Researcher: The target is anthranilate phosphoribosyltransferase from Cyanophyceae, possibly just one domain: MQSGTPTHSMPLEELIEQILNSHSITRDEEHRLVSALSGSIAMDEDLQAAIQRIFYGMRHGLLNVVD

The starting design is a 94-residue minibinder: SPSDQKIIARADVTRSDGKTYDLMVVIPEEAYENGDLEGAKIVALNEDGELVFNKSYEDFDDSVRDILKSIDWSDSDTADISEEAAEVIAAAAQ

Here is the predicted structure of the unmutated complex.
Amino acid sequence: MQSGTPTHSMPLEELIEQILNSHSITRDEEHRLVSALSGSIAMDEDLQAAIQRIFYGMRHGLLNVVD
Amino acid sequence: SPSDQKIIARADVTRSDGKTYDLMVVIPEEAYENGDLEGAKIVALNEDGELVFNKSYEDFDDSVRDILKSIDWSDSDTADISEEAAEVIAAAAQ
Repeated sequence: MQSGTPTHSMPLEELIEQILNSHSITRDEEHRLVSALSGSIAMDEDLQAAIQRIFYGMRHGLLNVVD
Repeated sequence: SPSDQKIIARADVTRSDGKTYDLMVVIPEEAYENGDLEGAKIVALNEDGELVFNKSYEDFDDSVRDILKSIDWSDSDTADISEEAAEVIAAAAQ
């Protein structure tokens, strides 16, 4: 099925992969990850672990925080 | 679809068990621009980056709400919270 254009610009999973591959995260992207963690949206274990890995990296200086 | 979110205040908190937490106040960007705390959430991540607490504004007690109102929202992207204020927020966030 491809209906053509996605309904939003970047799915959460794709955003996470981009952050991990680039080793960089913007403050807006951080805000989006926090919102996803704190929201009522169900997330599978792999997504949760990936987000946890990103926050671990930010806390320990393993990711570049950019604007 | 999700709205833009902003971290408006942040602190490292060490609890009585010796463990350290990253405490954040998160709010939709529109509410931030208006100084409106109604959309705020408090979240805490442990040292491993795991979410260990999540509470919404309607669940905050008055001491937490008073602290949030005292934060200078016109400062940088994220305000520093005093250790005392962060401990009050962390205790209420249980």

How does it sit?

Modeller: Its strands lie against the target's helices. Binder Ile7 rests on target Glu30 and His31, while binder Arg10 and Asp12 form salt bridges with target Glu30 and Arg59, respectively. All structures, gains, losses and neutral effects here are computed estimates, not measurements. Each step alters the template, the best design so far.

Researcher: Binder Glu47 grazes target Tyr56, Arg59 and His60, and binder Glu50 touches target Gln52. Does E47P+E50D weaken or strengthen the predicted association?

Modeller: Weakens it greatly, leaving no reliable pose. Proline may distort the loop, but the replacements cannot be judged separately.

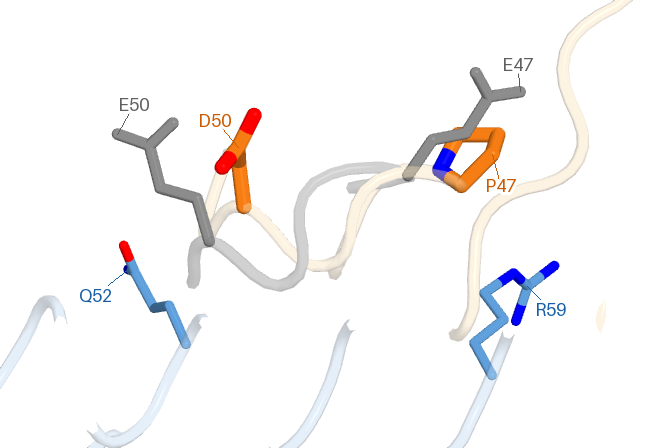
E47P+E50D near target Gln52 and Arg59, with old side chains gray, new ones orange and target residues blue. In every panel, a dashed line is a polar contact in that particular model; the text follows the consensus of the predictions, so the two can differ.

Researcher: Binder Leu45, in the third strand, lies against target Phe55. Which direction does modelled binding move with L45M?

Modeller: Downward, and the binder's placement becomes uncertain. The longer, more flexible methionine may fit less well against that ring.

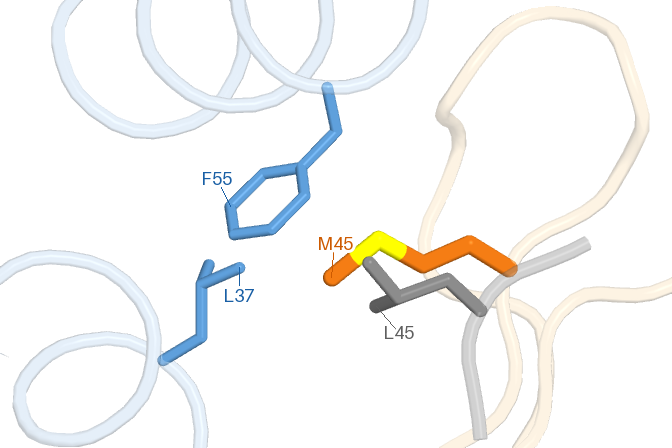
L45M beside target Leu37 and Phe55.

Researcher: Binder Asp4, in a loop, has no stable target contact. Which direction does predicted affinity move with D4Y?

Modeller: Upward, so this becomes the template. The tyrosine meets target Arg32, probably offering its long side chain a broad surface that aspartate lacks.

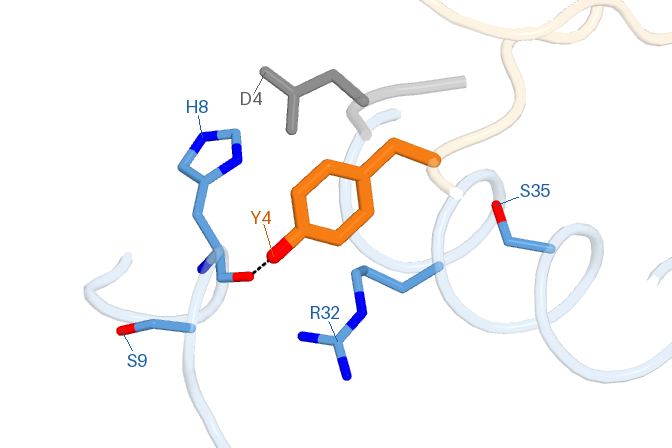
D4Y with target His8, Ser9, Arg32 and Ser35.

Researcher: Binder Arg10 pairs with target Glu30, and binder Leu51 touches target Leu37 from a loop. Does R10E+L51M weaken or strengthen the modelled association?

Modeller: Weakens it sharply, with no dependable pose. Glutamate likely turns a salt bridge into repulsion, though methionine may contribute.

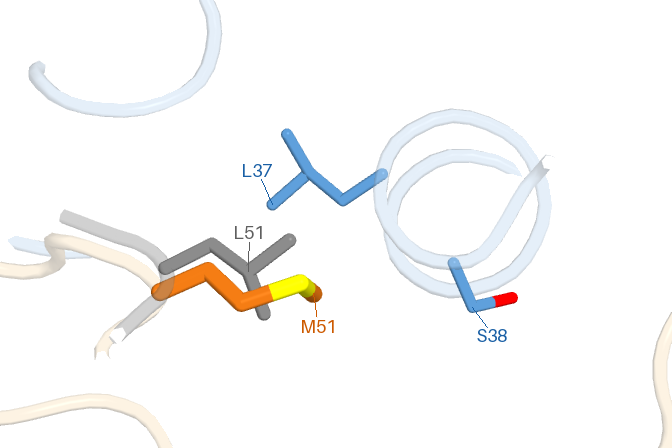
L51M beside target Leu37 and Ser38.

Researcher: R10W+K41A replaces that same arginine and binder Lys41, which hydrogen-bonds from the third strand to target Ser38's backbone. Which way does computed binding move?

Modeller: Far downward, again without a clear pose. Neither new side chain can reproduce the old polar contact, so either could be responsible.

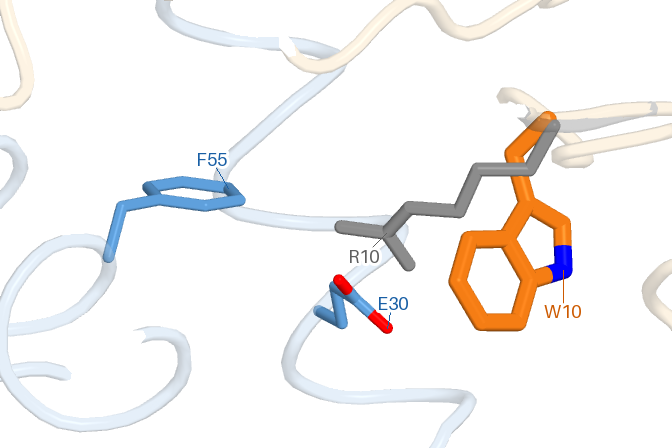
R10W laid onto the template's pose, near target Glu30 and Phe55.

Researcher: In this template, binder Gln5 touches target Ser35 and makes a backbone hydrogen bond with it. Binder Glu47 has a backbone bond to target His60. Where does predicted affinity go with Q5H+E47D?

Modeller: Nowhere much, so the template stays. Those contacts persist, and binder Asp47 adds a salt bridge to target Arg59, without evident net benefit.

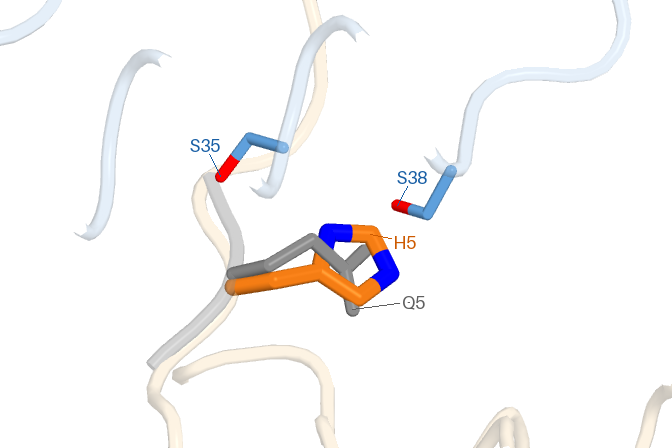
Q5H beside target Ser35 and Ser38.

Researcher: Q5Y+L45V changes the binder residues resting on target Ser35 and Phe55. Does it weaken or strengthen the computed association?

Modeller: Strengthens it, and both replacements are kept. Binder Tyr5 retains the glutamine's contacts and reaches target Ser38. Binder Val45 still meets target Phe55, though binder Met24 leaves target Val34. The ring's wider coverage or valine's preference for strands could explain the gain.

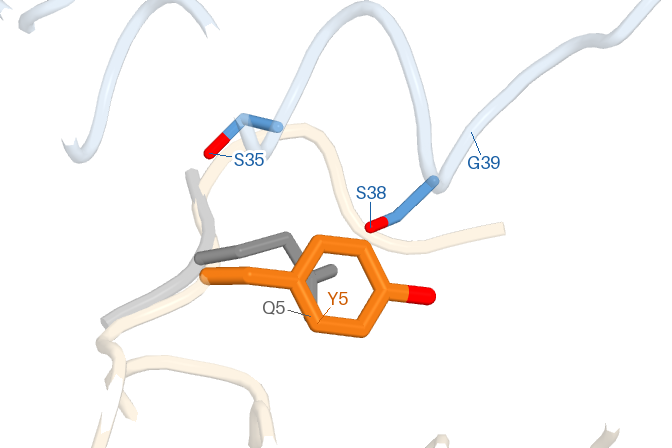
Q5Y with target Ser35, Ser38 and Gly39.

Researcher: Binder Ile7, in the first strand, now contacts target Glu30, His31 and Val34, with a backbone hydrogen bond to His31. Binder loop residue Gly49 skims target Gln52, Phe55 and Tyr56. Which direction does modelled binding move with I7L+G49A?

Modeller: Steeply downward. Alanine settles against the glycine's neighbours, but leucine keeps only the packing against target His31, and binder Tyr4 and Lys6 lose contacts with that histidine. Altered branching may unseat the strand, although losing glycine's flexibility could also matter.

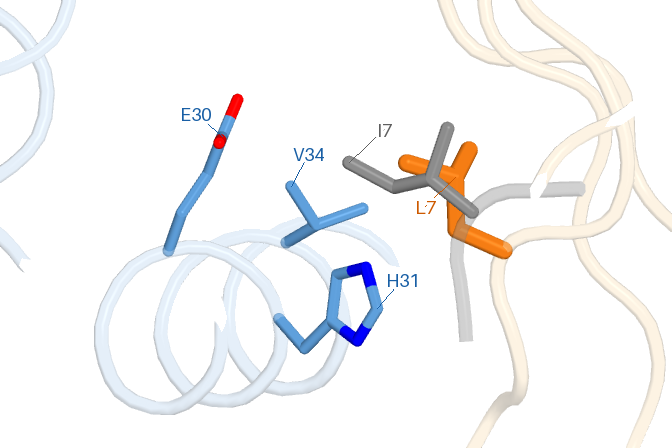
I7L against target Glu30, His31 and Val34.

Researcher: Where does predicted affinity move when that same isoleucine alone is replaced, in I7P?

Modeller: Downward. Proline touches target His31 and Val34 but loses Glu30 and the backbone bond, plausibly because it has no amide hydrogen and suits strands poorly. New contacts appear elsewhere, but binder Asp12 loses its bridge to target Arg59.

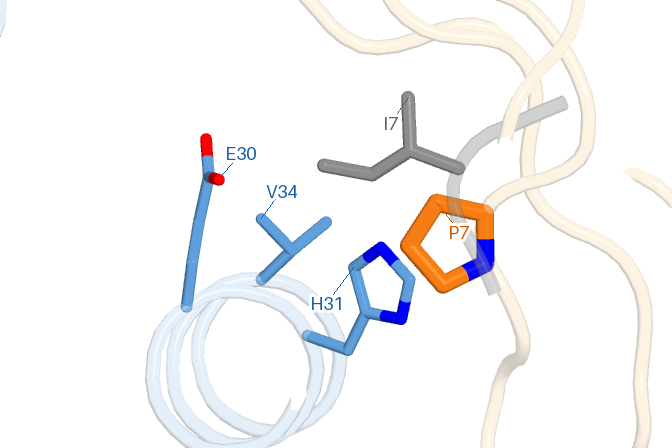
I7P against target Glu30, His31 and Val34.

Researcher: Binder Tyr4 now hydrogen-bonds to target Asp28 and His31 and leans on His31 and Arg32. Does Y4K weaken or strengthen the predicted association?

Modeller: Weakens it greatly. Lysine merely brushes target Ser35, and binder Lys6 and Ile7 each lose an interaction with target His31. The ring and hydroxyl apparently anchor this whole stretch.

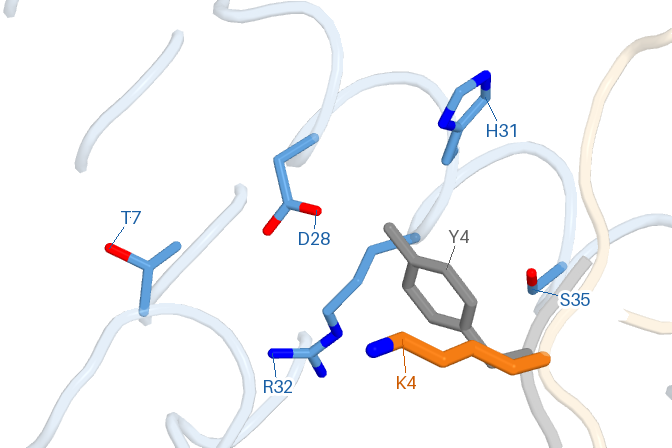
Y4K with target Asp28, His31, Arg32 and Ser35.

Researcher: Binder Lys41 bonds to target Ser38's backbone, and binder Glu50 touches target Gln52. Which way does computed binding move with K41V+E50K?

Modeller: Upward, and both join the template. Valine rests against target Ser38, while lysine keeps the Gln52 contact. Binder Val43 gains target Leu37 and Ser38, and binder Glu47 gains target Arg59. A compact valine may let the strand sit closer, but the charge reversal could also help.

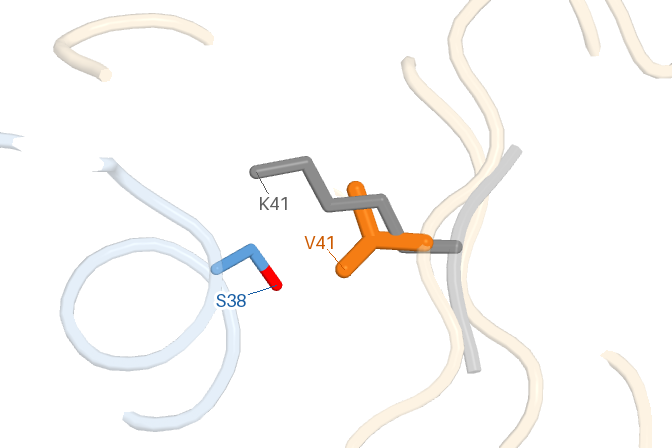
K41V beside target Ser38.

Researcher: Binder Ser1 has no lasting target contact, while binder Val26, in the second strand, meets target Val34. Which direction does expected affinity move with S1D+V26F?

Modeller: Far downward, with no trustworthy pose. Phenylalanine probably crowds a snug site, though its effect is not isolated.

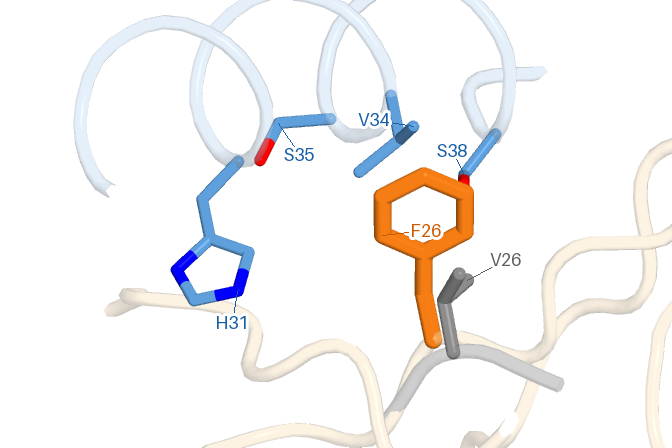
V26F laid onto the template's pose, near target His31, Val34, Ser35 and Ser38.

Researcher: Binder Tyr4 now also touches target His8, while binder loop residue Asp75 has no regular target partner. Does Y4K+D75E weaken or strengthen the modelled association?

Modeller: Weakens it severely, leaving the pose unresolved. Losing tyrosine is the likely cause, since Y4K alone is also damaging.

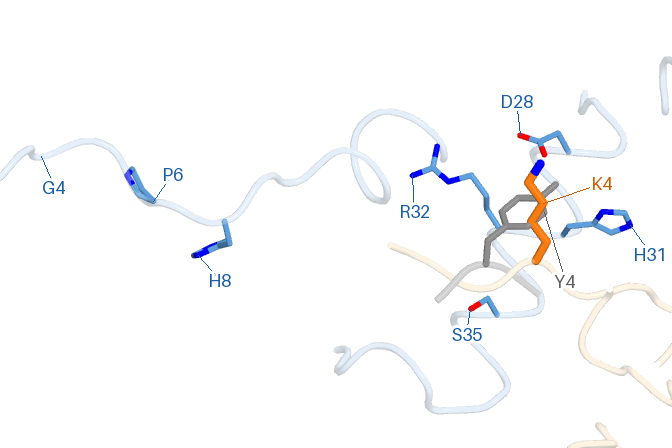
Y4K with target His8, Asp28, His31 and Arg32.

Researcher: Binder Ile7 still sits on target Glu30, His31 and Val34, and binder Lys50 on target Gln52. Where does predicted binding go with I7H+K50D?

Modeller: Sharply downward, without a reliable placement. Flat, polar histidine may substitute badly for isoleucine, but aspartate at binder position 50 also features in the poor E47P+E50D result.

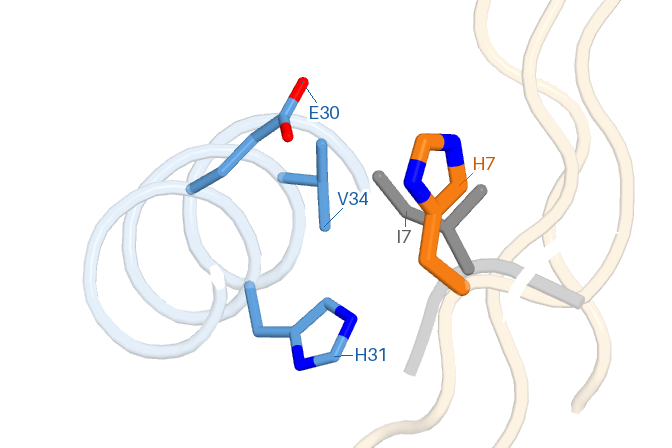
I7H laid onto the template's pose, near target Glu30, His31 and Val34.

Researcher: Binder Glu29, in the first helix, makes no consistent target contact. Which direction does computed affinity move with E29D?

Modeller: Downward. Aspartate makes none either, but binder Ile7 loses its backbone bond to target His31, suggesting an indirect effect.

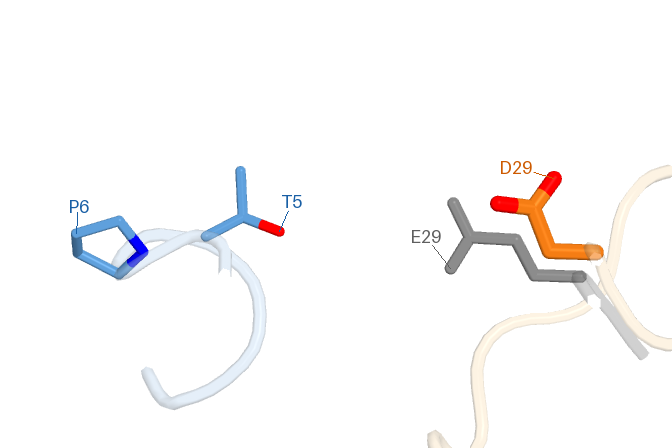
E29D with target Thr5 and Pro6.

Researcher: Binder Ala90, in the third helix, also lacks a stable target contact. Does A90I weaken or strengthen the predicted association?

Modeller: Strengthens it, so it enters the template. Isoleucine finds no steady target partner either, and the contacts do not explain the gain.

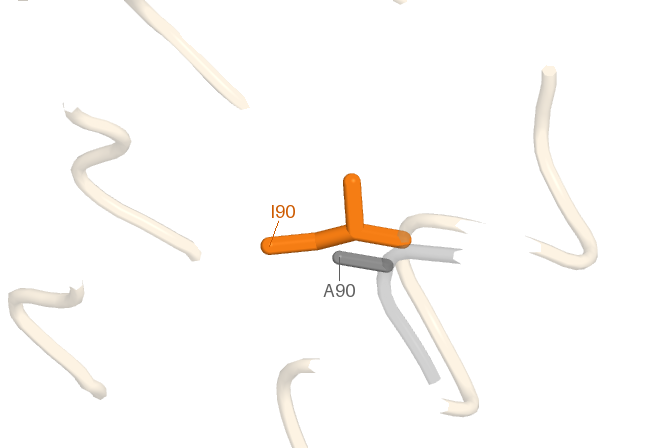
A90I, with no target residue close enough to draw.

Researcher: Which design is best overall?

Modeller: The one carrying D4Y+Q5Y+K41V+L45V+E50K+A90I, with a confidently modelled interface and far better predicted binding than the start: SPSYYKIIARADVTRSDGKTYDLMVVIPEEAYENGDLEGAVIVAVNEDGKLVFNKSYEDFDDSVRDILKSIDWSDSDTADISEEAAEVIIAAAQ

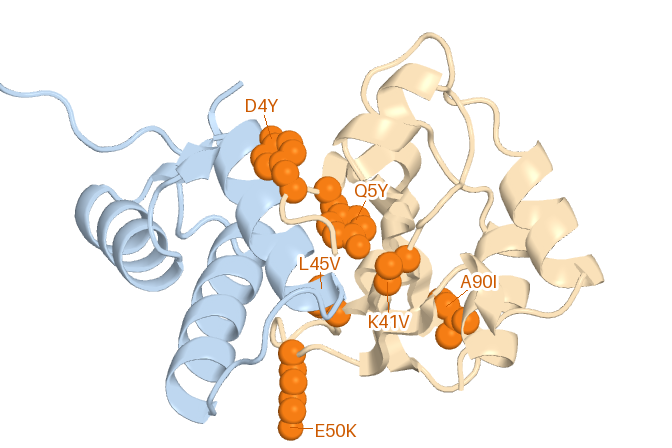
The final complex, with the target pale blue, the binder pale orange and changed side chains as orange spheres.

Researcher: What does this target want from a binder?

Modeller: The predictions favor close coverage of the target helix from Asp28 to Ser38. On the binder, that means Tyr4 for ring packing and hydrogen bonds, and Ile7 for branched hydrophobic packing and a backbone bond. They also favor keeping binder Arg10 and Asp12 opposite target Glu30 and Arg59, and compact valines at binder positions 26, 41 and 43 facing target Val34, Leu37 and Ser38. Binder Tyr5, Val41, Val45 and Lys50 are supported only by paired replacements, and Ile90 helps for no visible reason.

They disfavor lysine at binder position 4, proline at 7, aspartate at 29 and methionine at 45. Paired steps also argue, less directly, against leucine or histidine at 7, losing the positive charge at 10, a bulky ring at 26 and aspartate at 50.